# Side-chain substitutions in a minibinder against a protochlorophyllide reductase subunit B-like domain

The target is the light-independent protochlorophyllide reductase subunit B-like C-terminal domain-containing protein from Alicyclobacillaceae.

Target sequence: MNYTDQSKQLLDELLSPIPFFARPMAKKMIEKQIFAEAQQAGHETVTEEDVLRGYIIAGAKKEADRDRIKKFLTEKGYDLSKYEDLLA

Starting binder, 93 residues: PQPVIDLLRSLVEDGEYQDVARMLINFFRYAKRFARRHGFGTLERESASSLAELQALTAAGRLSKAVMRRFFRRFRREYLFVYRARARIRAAQ

Predicted starting complex, target first:
């Protein structure tokens, strides 16, 4: 499954705060969810929305992490109104 | 440094022992090299011991929750040290 340039760049941006020794495993876990979202949506290529949804689902499994993810994505300038079901 | 600590704690509690061991081995190898380069003798000895022990347990197929919790505690201490040491080194440059 292929990324657009924009969705690949987004994934790299989301991974950038993660230390190098943890980044390969974090990428694997996040990509597993990204590909599941793209497949469920019927997408042939991974979109930026697929990346954001996969990142949020993978990272927001614990309630304690939801506020941190909200703050991080808001600081990056993302509109989270359409992801409230994942961040509640 | 807390998000990485929380991720590893979650993986240990979820039983993802092979993934945890891989991440910890990568960290202990880095920590040993970092400690040698910057002269942190205690960290070098601790990370070298953690690396060798965890590699042996992984090769023997002896990864249990108790083992993973023990190495997670070593990781947490060493990672916080490395995190703070890296910040001090950057500030000195």
């Amino acid at each position: 499954m292929n990324y657009t340039d924009q969705s690949k760049q987004l994934l790299d941006e989301l991974l950038s705060p993660i230390p190098f020794f943890a980044r390969p495993m974090a990428k694997k876990m996040i990509e597993k969810q990204i590909f599941a979202e793209a497949q469920q949506a019927g997408h042939e290529t991974v979109t930026e929305e697929d990346v954001l949804r996969g990142y949020i689902i993978a990272g927001a499994k614990k309630e304690a992490d939801r506020d941190r993810i909200k703050k991080f994505l808001t600081e990056k300038g993302y509109d989270l109104s359409k992801y409230e079901d994942l961040l509640a | 440094p807390q998000p990485v600590i929380d991720l590893l704690r979650s993986l240990v509690e979820d039983g993802e022992y092979q993934d945890v061991a891989r991440m910890l081995i990568n960290f202990f190898r880095y920590a040993k090299r970092f400690a040698r380069r910057h002269g942190f003798g205690t960290l070098e000895r601790e990370s070298a011991s953690s690396l060798a022990e965890l590699q042996a347990l992984t090769a023997a197929g002896r990864l249990s929750k108790a083992v993973m919790r023990r190495f997670f505690r070593r990781f947490r201490r060493e990672y916080l040290f490395v995190y703070r040491a890296r910040a001090r080194i950057r500030a000195a440059q």

The target's site is mostly helical. Pro19, Phe20, Phe21, Ala22, Met25, Ala26 and Met29 form a nonpolar surface, while Lys28, Lys62, Asp65 and Arg68 supply charge. The binder meets it with helices 1, 2 and 4.

All structures and outcomes here are computed predictions, not laboratory measurements. Each design makes substitutions in the running best, initially the starting binder, and is compared with it.

1. Tyrosine in place of both Leu7 and Asn26, with leucine in place of Tyr79: a predicted impairment. In the starting binder, Leu7 lies against target Met29, while Tyr79 meets target Phe21 and Asn26 grazes it. The variant cannot be placed reliably on the target, so contacts do not reveal which substitution is responsible.

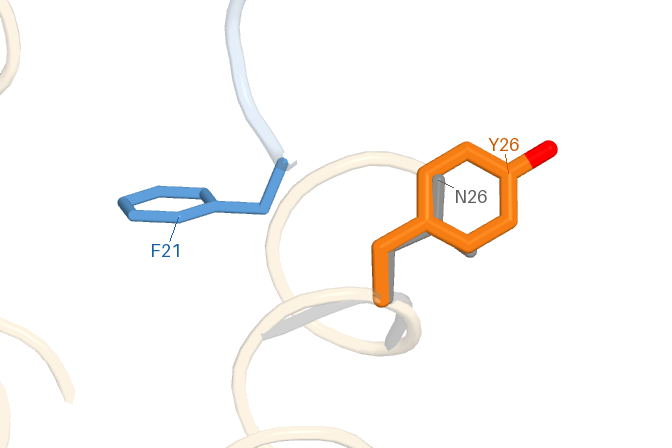
Tyrosine in place of Asn26, overlaid on the earlier pose near target Phe21, with the old side chain gray, the new one orange and the target blue. The close-ups each come from a single predicted structure, whose polar contacts are dashed; the discussion ignores those that don't recur across predictions.

2. With histidine in place of Asp6, asparagine in place of Tyr30 and phenylalanine in place of Tyr79, the binder is expected to grip more loosely than the running best. No dependable arrangement emerges. Removing Asp6 might ease repulsion from target Asp65, but asparagine lacks the ring that Tyr30 sets against target Phe20, which may cost more.

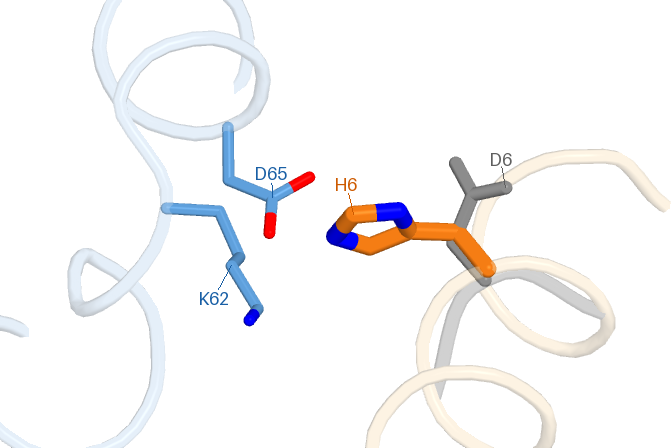
Histidine in place of Asp6, overlaid on the earlier pose near target Lys62 and Asp65.

3. The variant with arginine in place of Asp6 and tryptophan in place of both Asp19 and Tyr30 is, as modelled, seemingly a weaker binder. The original residues lie by target Asp65, Met25 and Phe20, respectively. Two bulky tryptophans may be hard to accommodate, though the new complex is too uncertain to tell.

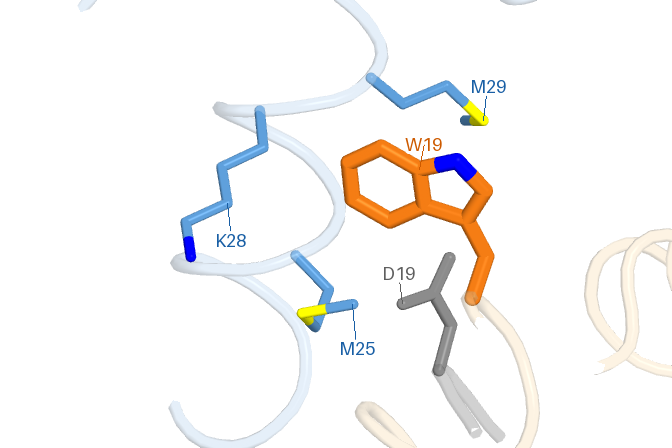
Tryptophan in place of Asp19, with target Met25, Lys28 and Met29.

4. Isoleucine in place of Leu11 and phenylalanine in place of Asp19 have an unfavorable predicted effect on binding. Leu11 and Asp19 rest on target Met29 and Met25, respectively, and their replacements have no trustworthy placement. Nonpolar side chains generally suit methionine, but their shape must also fit.

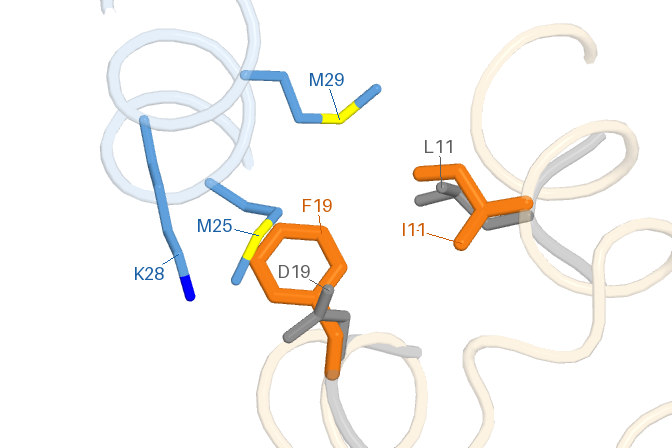
Phenylalanine in place of Asp19 and isoleucine in place of Leu11, overlaid on the earlier pose near target Met25, Lys28 and Met29.

5. Alanine in place of Met23: a predicted improvement. On helix 2, methionine presses against target Ala22 and Met25, whereas alanine only brushes these and Phe21. Binder Leu7 and Leu8 now reach target Met25 as Asp19 leaves it, and binder Asp6 no longer sits near the like charge of target Asp65. The smaller side chain probably lets helix 1 settle more comfortably. This becomes the running best.

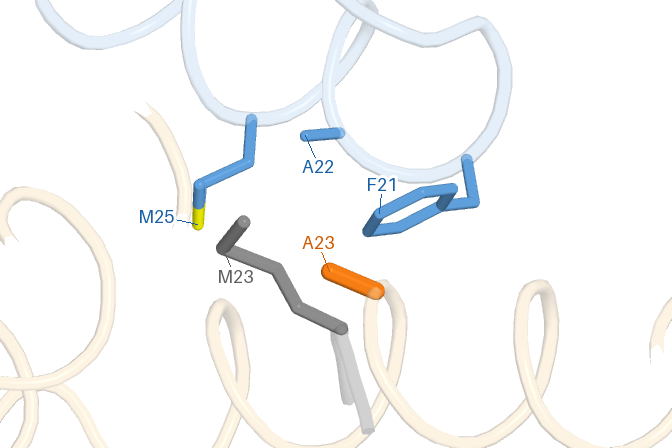
Alanine in place of Met23, with target Phe21, Ala22 and Met25.

6. With leucine in place of Ala23, the binder is predicted to hold the target more loosely than the running best. Leucine makes fuller contact with target Phe21, Ala22 and Met25, but binder Leu7 and Leu8 lose Met25, and binder Asp6 again approaches target Asp65. Bulk here appears to gain local contact at the expense of helix 1.

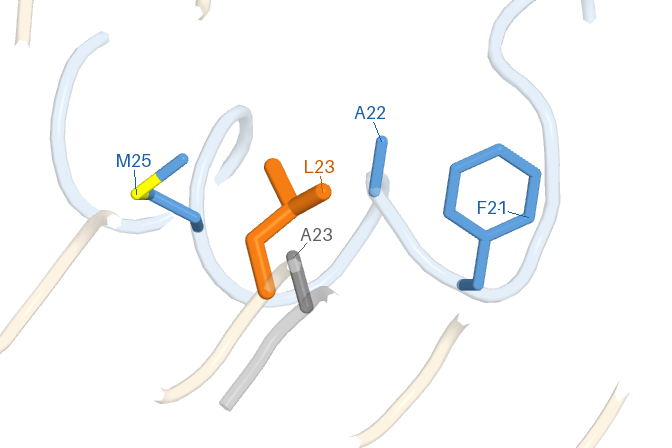
Leucine in place of Ala23, with target Phe21, Ala22 and Met25.

7. Modelled with leucine in place of Ala23 and arginine in place of Tyr79, the binder seems much weaker. It finds no reliable position. Leucine is already unfavorable alone, and trading an aromatic neighbor of target Phe21 for a charged one plausibly adds to the damage.

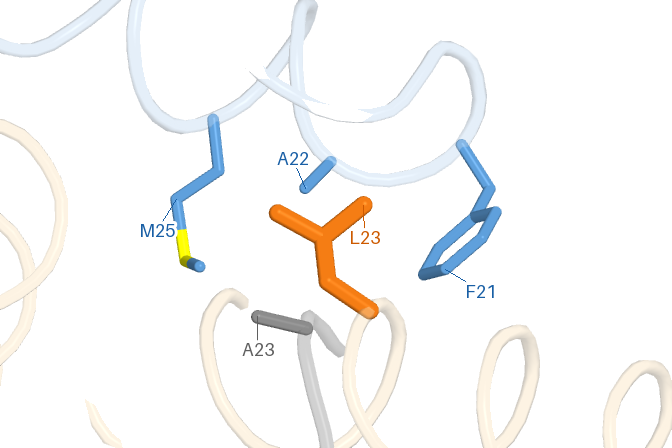
Leucine in place of Ala23 in this design, beside target Phe21, Ala22 and Met25.

8. Lysine in place of Arg37 has a neutral predicted effect on binding. Neither side chain at this helix 2 position keeps contact with the target, and both are positive. The running best retains arginine.

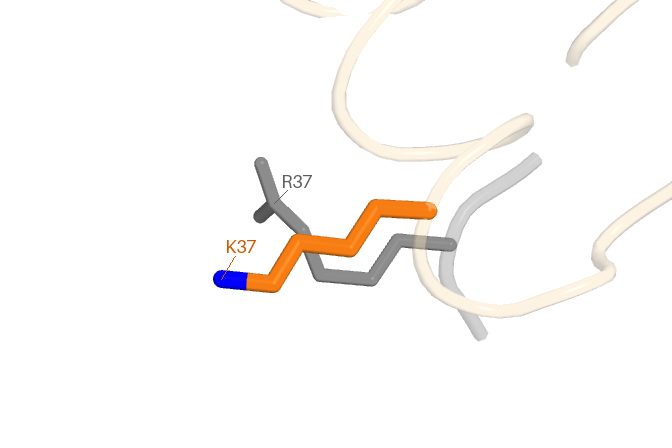
Lysine in place of Arg37, with no target residue near enough to draw.

9. Glutamine in place of Leu11 and alanine in place of Asn26: a computed improvement. Leu11 touches target Met25 and Met29, while glutamine keeps only Met25, which binder Asp19 also regains. Position 26 stays against target Phe21, where a methyl group may suit the ring better than a polar amide, although neither substitution is tested alone. Both are carried forward.

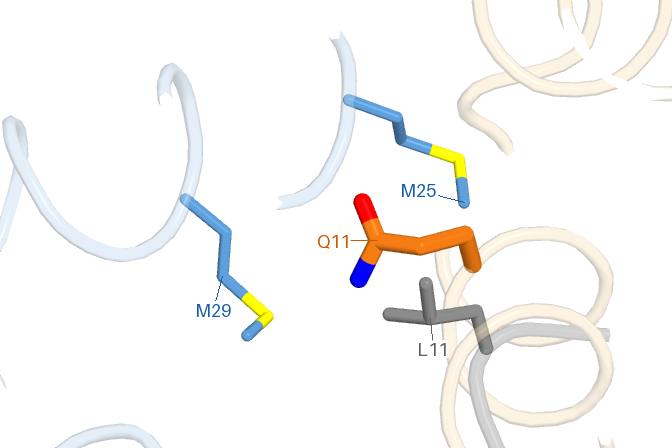
Glutamine in place of Leu11, with target Met25 and Met29.

10. With aspartate in place of Phe75, the binder is expected to grip less tightly than the running best. Phe75, on helix 4, lies against target Phe21, which aspartate scarcely reaches. The likely cost is lost aromatic packing, along with a charge placed beside a nonpolar surface.

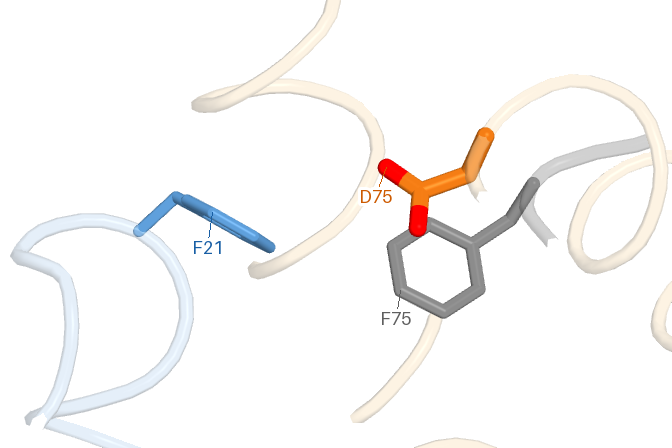
Aspartate in place of Phe75, with target Phe21.

11. The variant with methionine in place of Leu7, tryptophan in place of Ala23 and arginine in place of Phe75 is modelled as a far weaker binder. Beforehand, Leu7 spans target Met25, Ala26 and Met29, while Phe75 meets target Phe21 and Ala23 skims it. Afterward, the geometry is unresolved. Crowding at 23 and charge at 75 are both plausible causes, given designs 6 and 10.

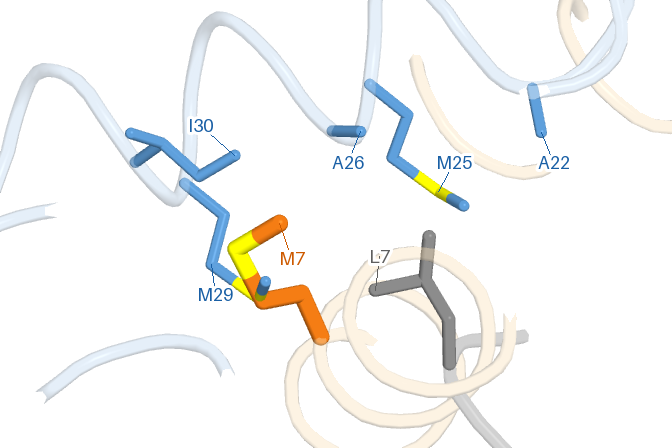
Methionine in place of Leu7, overlaid on the earlier pose near target Met25, Ala26 and Met29.

12. Valine in place of Leu8, phenylalanine in place of Gln11 and leucine in place of Phe72 have a favorable predicted effect on binding. Where Gln11 meets only target Met25, the ring covers Met25, Lys28 and Met29, whose flexible chains can mold around it. Val8 largely withdraws from target Met25, and position 72 has no lasting target contact before or after. Binder Glu16 gains a salt bridge to target Lys28, and binder Ala23 settles against Met25. The ring may help, but its share is not isolated. All three substitutions enter the running best.

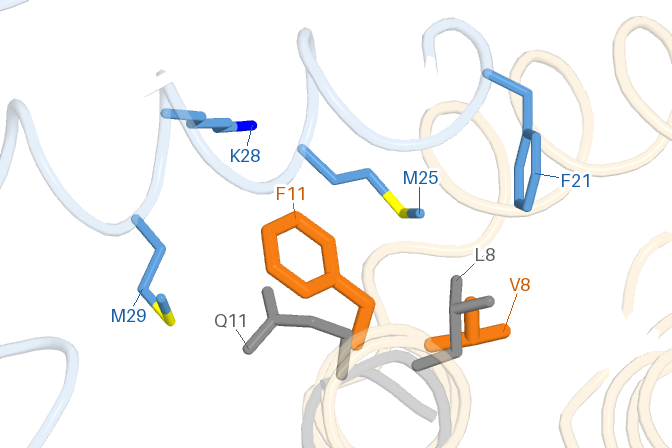
Phenylalanine in place of Gln11 and valine in place of Leu8, with target Phe21, Met25, Lys28 and Met29.

13. Proline in place of Glu16: a predicted impairment. This loop position loses its salt bridge to target Lys28, and proline may also constrain the backbone. New packing by binder Asp19 on target Lys28 and binder Val20 on target Met25 apparently fails to compensate.

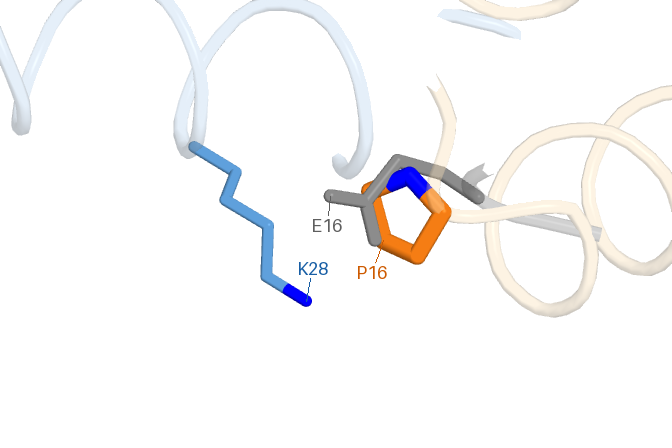
Proline in place of Glu16, with target Lys28.

14. With valine in place of Ala23 and tyrosine in place of Phe75, the predicted grip is far looser than that of the running best. The original residues sit against target Met25 and Phe21, respectively, and the variant yields no credible complex. Valine's branch or tyrosine's hydroxyl may fit poorly, but their effects cannot be separated.

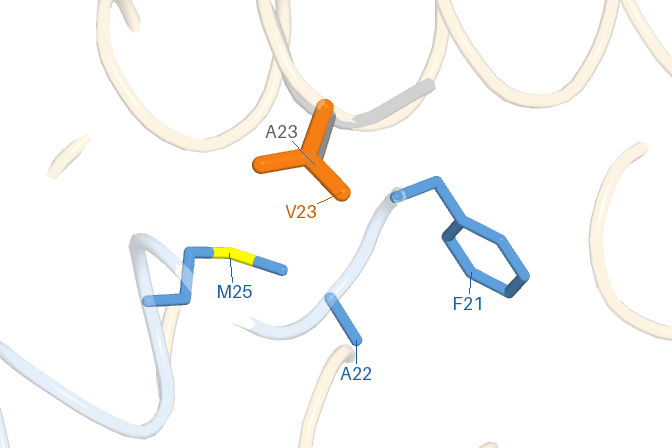
Valine in place of Ala23, overlaid on the earlier pose near target Phe21, Ala22 and Met25.

15. Modelled with tryptophan in place of Pro3, phenylalanine in place of Val4 and valine in place of Leu7, the binder appears much weaker. Position 3 moves from target Arg68 to Ile18, and position 4 trades target Pro19 for Ala22 while keeping Phe21. Val7 retains target Met29 but loses Met25 and Ala26. Binder Phe75 also leaves target Phe21, suggesting that reshaping helix 1 disturbs the wider interface.

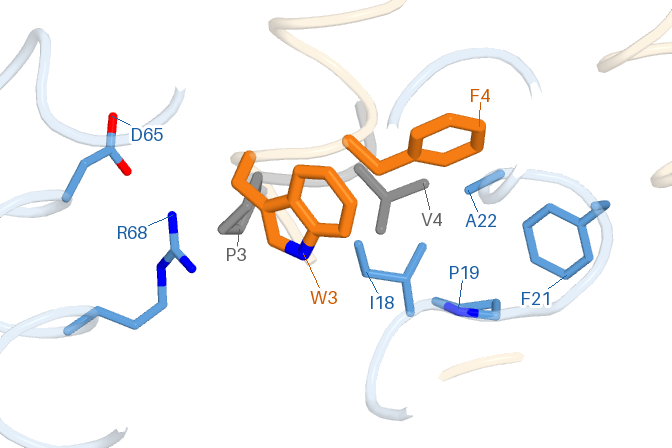
Phenylalanine in place of Val4 and tryptophan in place of Pro3, with target Ile18, Pro19, Phe21, Ala22 and Arg68.

16. Threonine in place of Val4 is computed to be about neutral for binding. Similar in shape to valine, it keeps the contact with target Phe21 while losing Pro19, which suggests that the latter matters little. Valine stays.

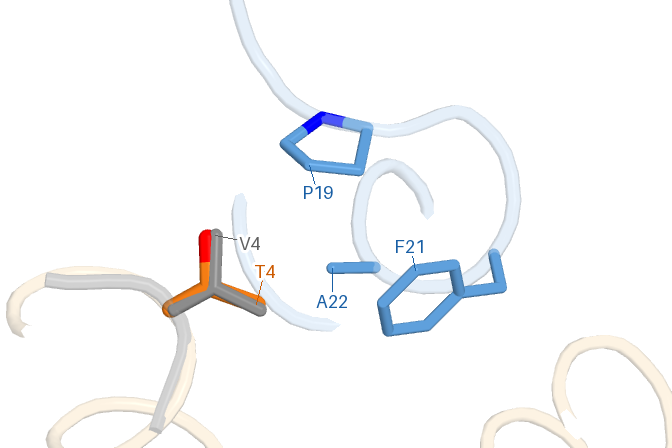
Threonine in place of Val4, with target Pro19, Phe21 and Ala22.

17. Glutamate in place of Pro3 and methionine in place of Ala23: a computed impairment. Position 3 exchanges packing against target Arg68 for a salt bridge, and position 23 extends from target Met25 to Phe21 and Ala22 as well. However, binder Val4 and Ala26 both lose target Phe21. Bulk at 23 again seems to displace other contacts.

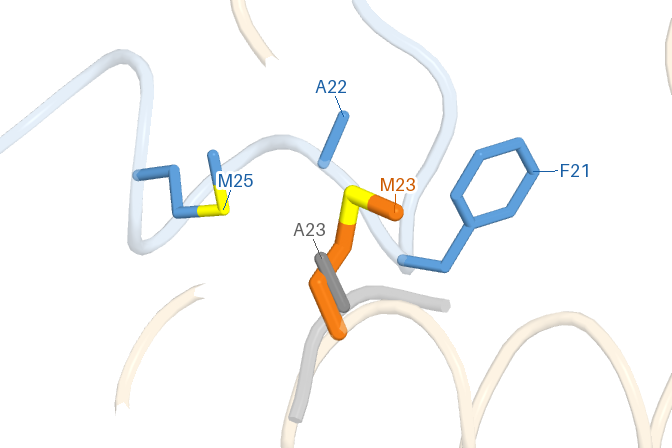
Methionine in place of Ala23, with target Phe21, Ala22 and Met25.

18. With asparagine in place of Asp6, glutamate in place of Leu7 and leucine in place of Phe11, the binder is expected to hold far more loosely. In the running best, Asp6 forms a salt bridge with target Lys62, while Leu7 and Phe11 cover target Met25 and Met29. The variant's placement is uncertain, but losing a charge pair, burying a carboxylate and shrinking the nonpolar cover could each contribute.

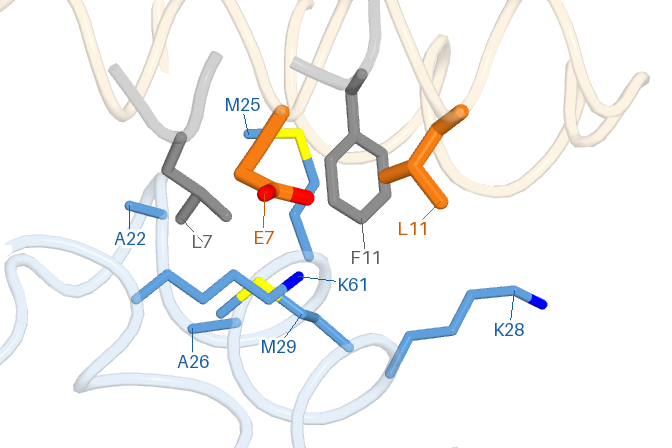
Glutamate in place of Leu7 and leucine in place of Phe11, with target Met25, Ala26, Lys28 and Met29.

19. The variant with tryptophan in place of Tyr30, modelled with the target, seems no different as a binder. Either ring rests against target Phe20, so the larger one apparently adds little. Tyrosine is kept.

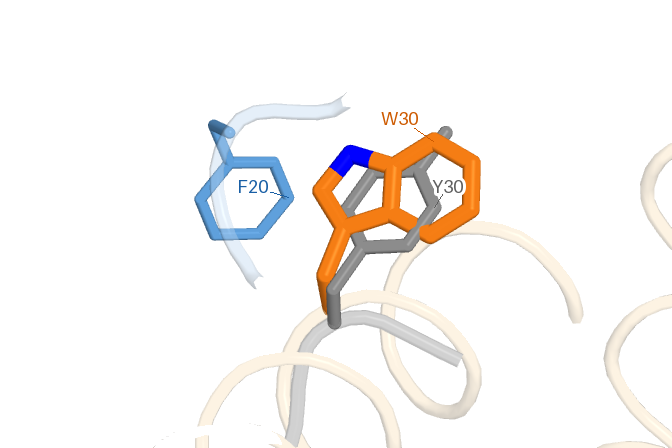
Tryptophan in place of Tyr30, with target Phe20.

The overall best is design 12, predicted to bind far better than the start. It differs from the starting binder by carrying Val8, Phe11, Ala23, Ala26 and Leu72.

Final binder: PQPVIDLVRSFVEDGEYQDVARALIAFFRYAKRFARRHGFGTLERESASSLAELQALTAAGRLSKAVMRRFLRRFRREYLFVYRARARIRAAQ

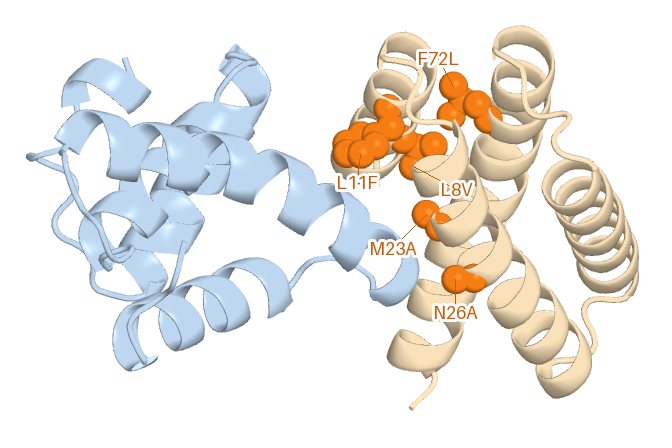
The final complex, with the target pale blue, the binder pale orange and side chains that differ from the start as orange spheres.

The predictions favor a binder that covers two nonpolar patches. Target Phe21 is surrounded by binder Val4, Ala26 and the aromatic Phe27, Phe75 and Tyr79, with threonine tolerated at 4 and either tyrosine or tryptophan at 30 serving neighboring target Phe20. Target Met25 and Met29 are covered by binder Leu7 and Phe11, although support for those two choices comes only from combined substitutions. Between the patches, binder position 23 does best as a small alanine.

The predictions also favor acidic partners for the target's lysines: binder Glu16 and Asp19 for Lys28, and binder Asp6 for Lys62, with only Glu16 tested alone. They disfavor bulk at 23, proline at 16 and aspartate at 75. Less directly, they argue against charge at 7 or 79 and against combining large rings at 3 and 4 with a shorter side chain at 7.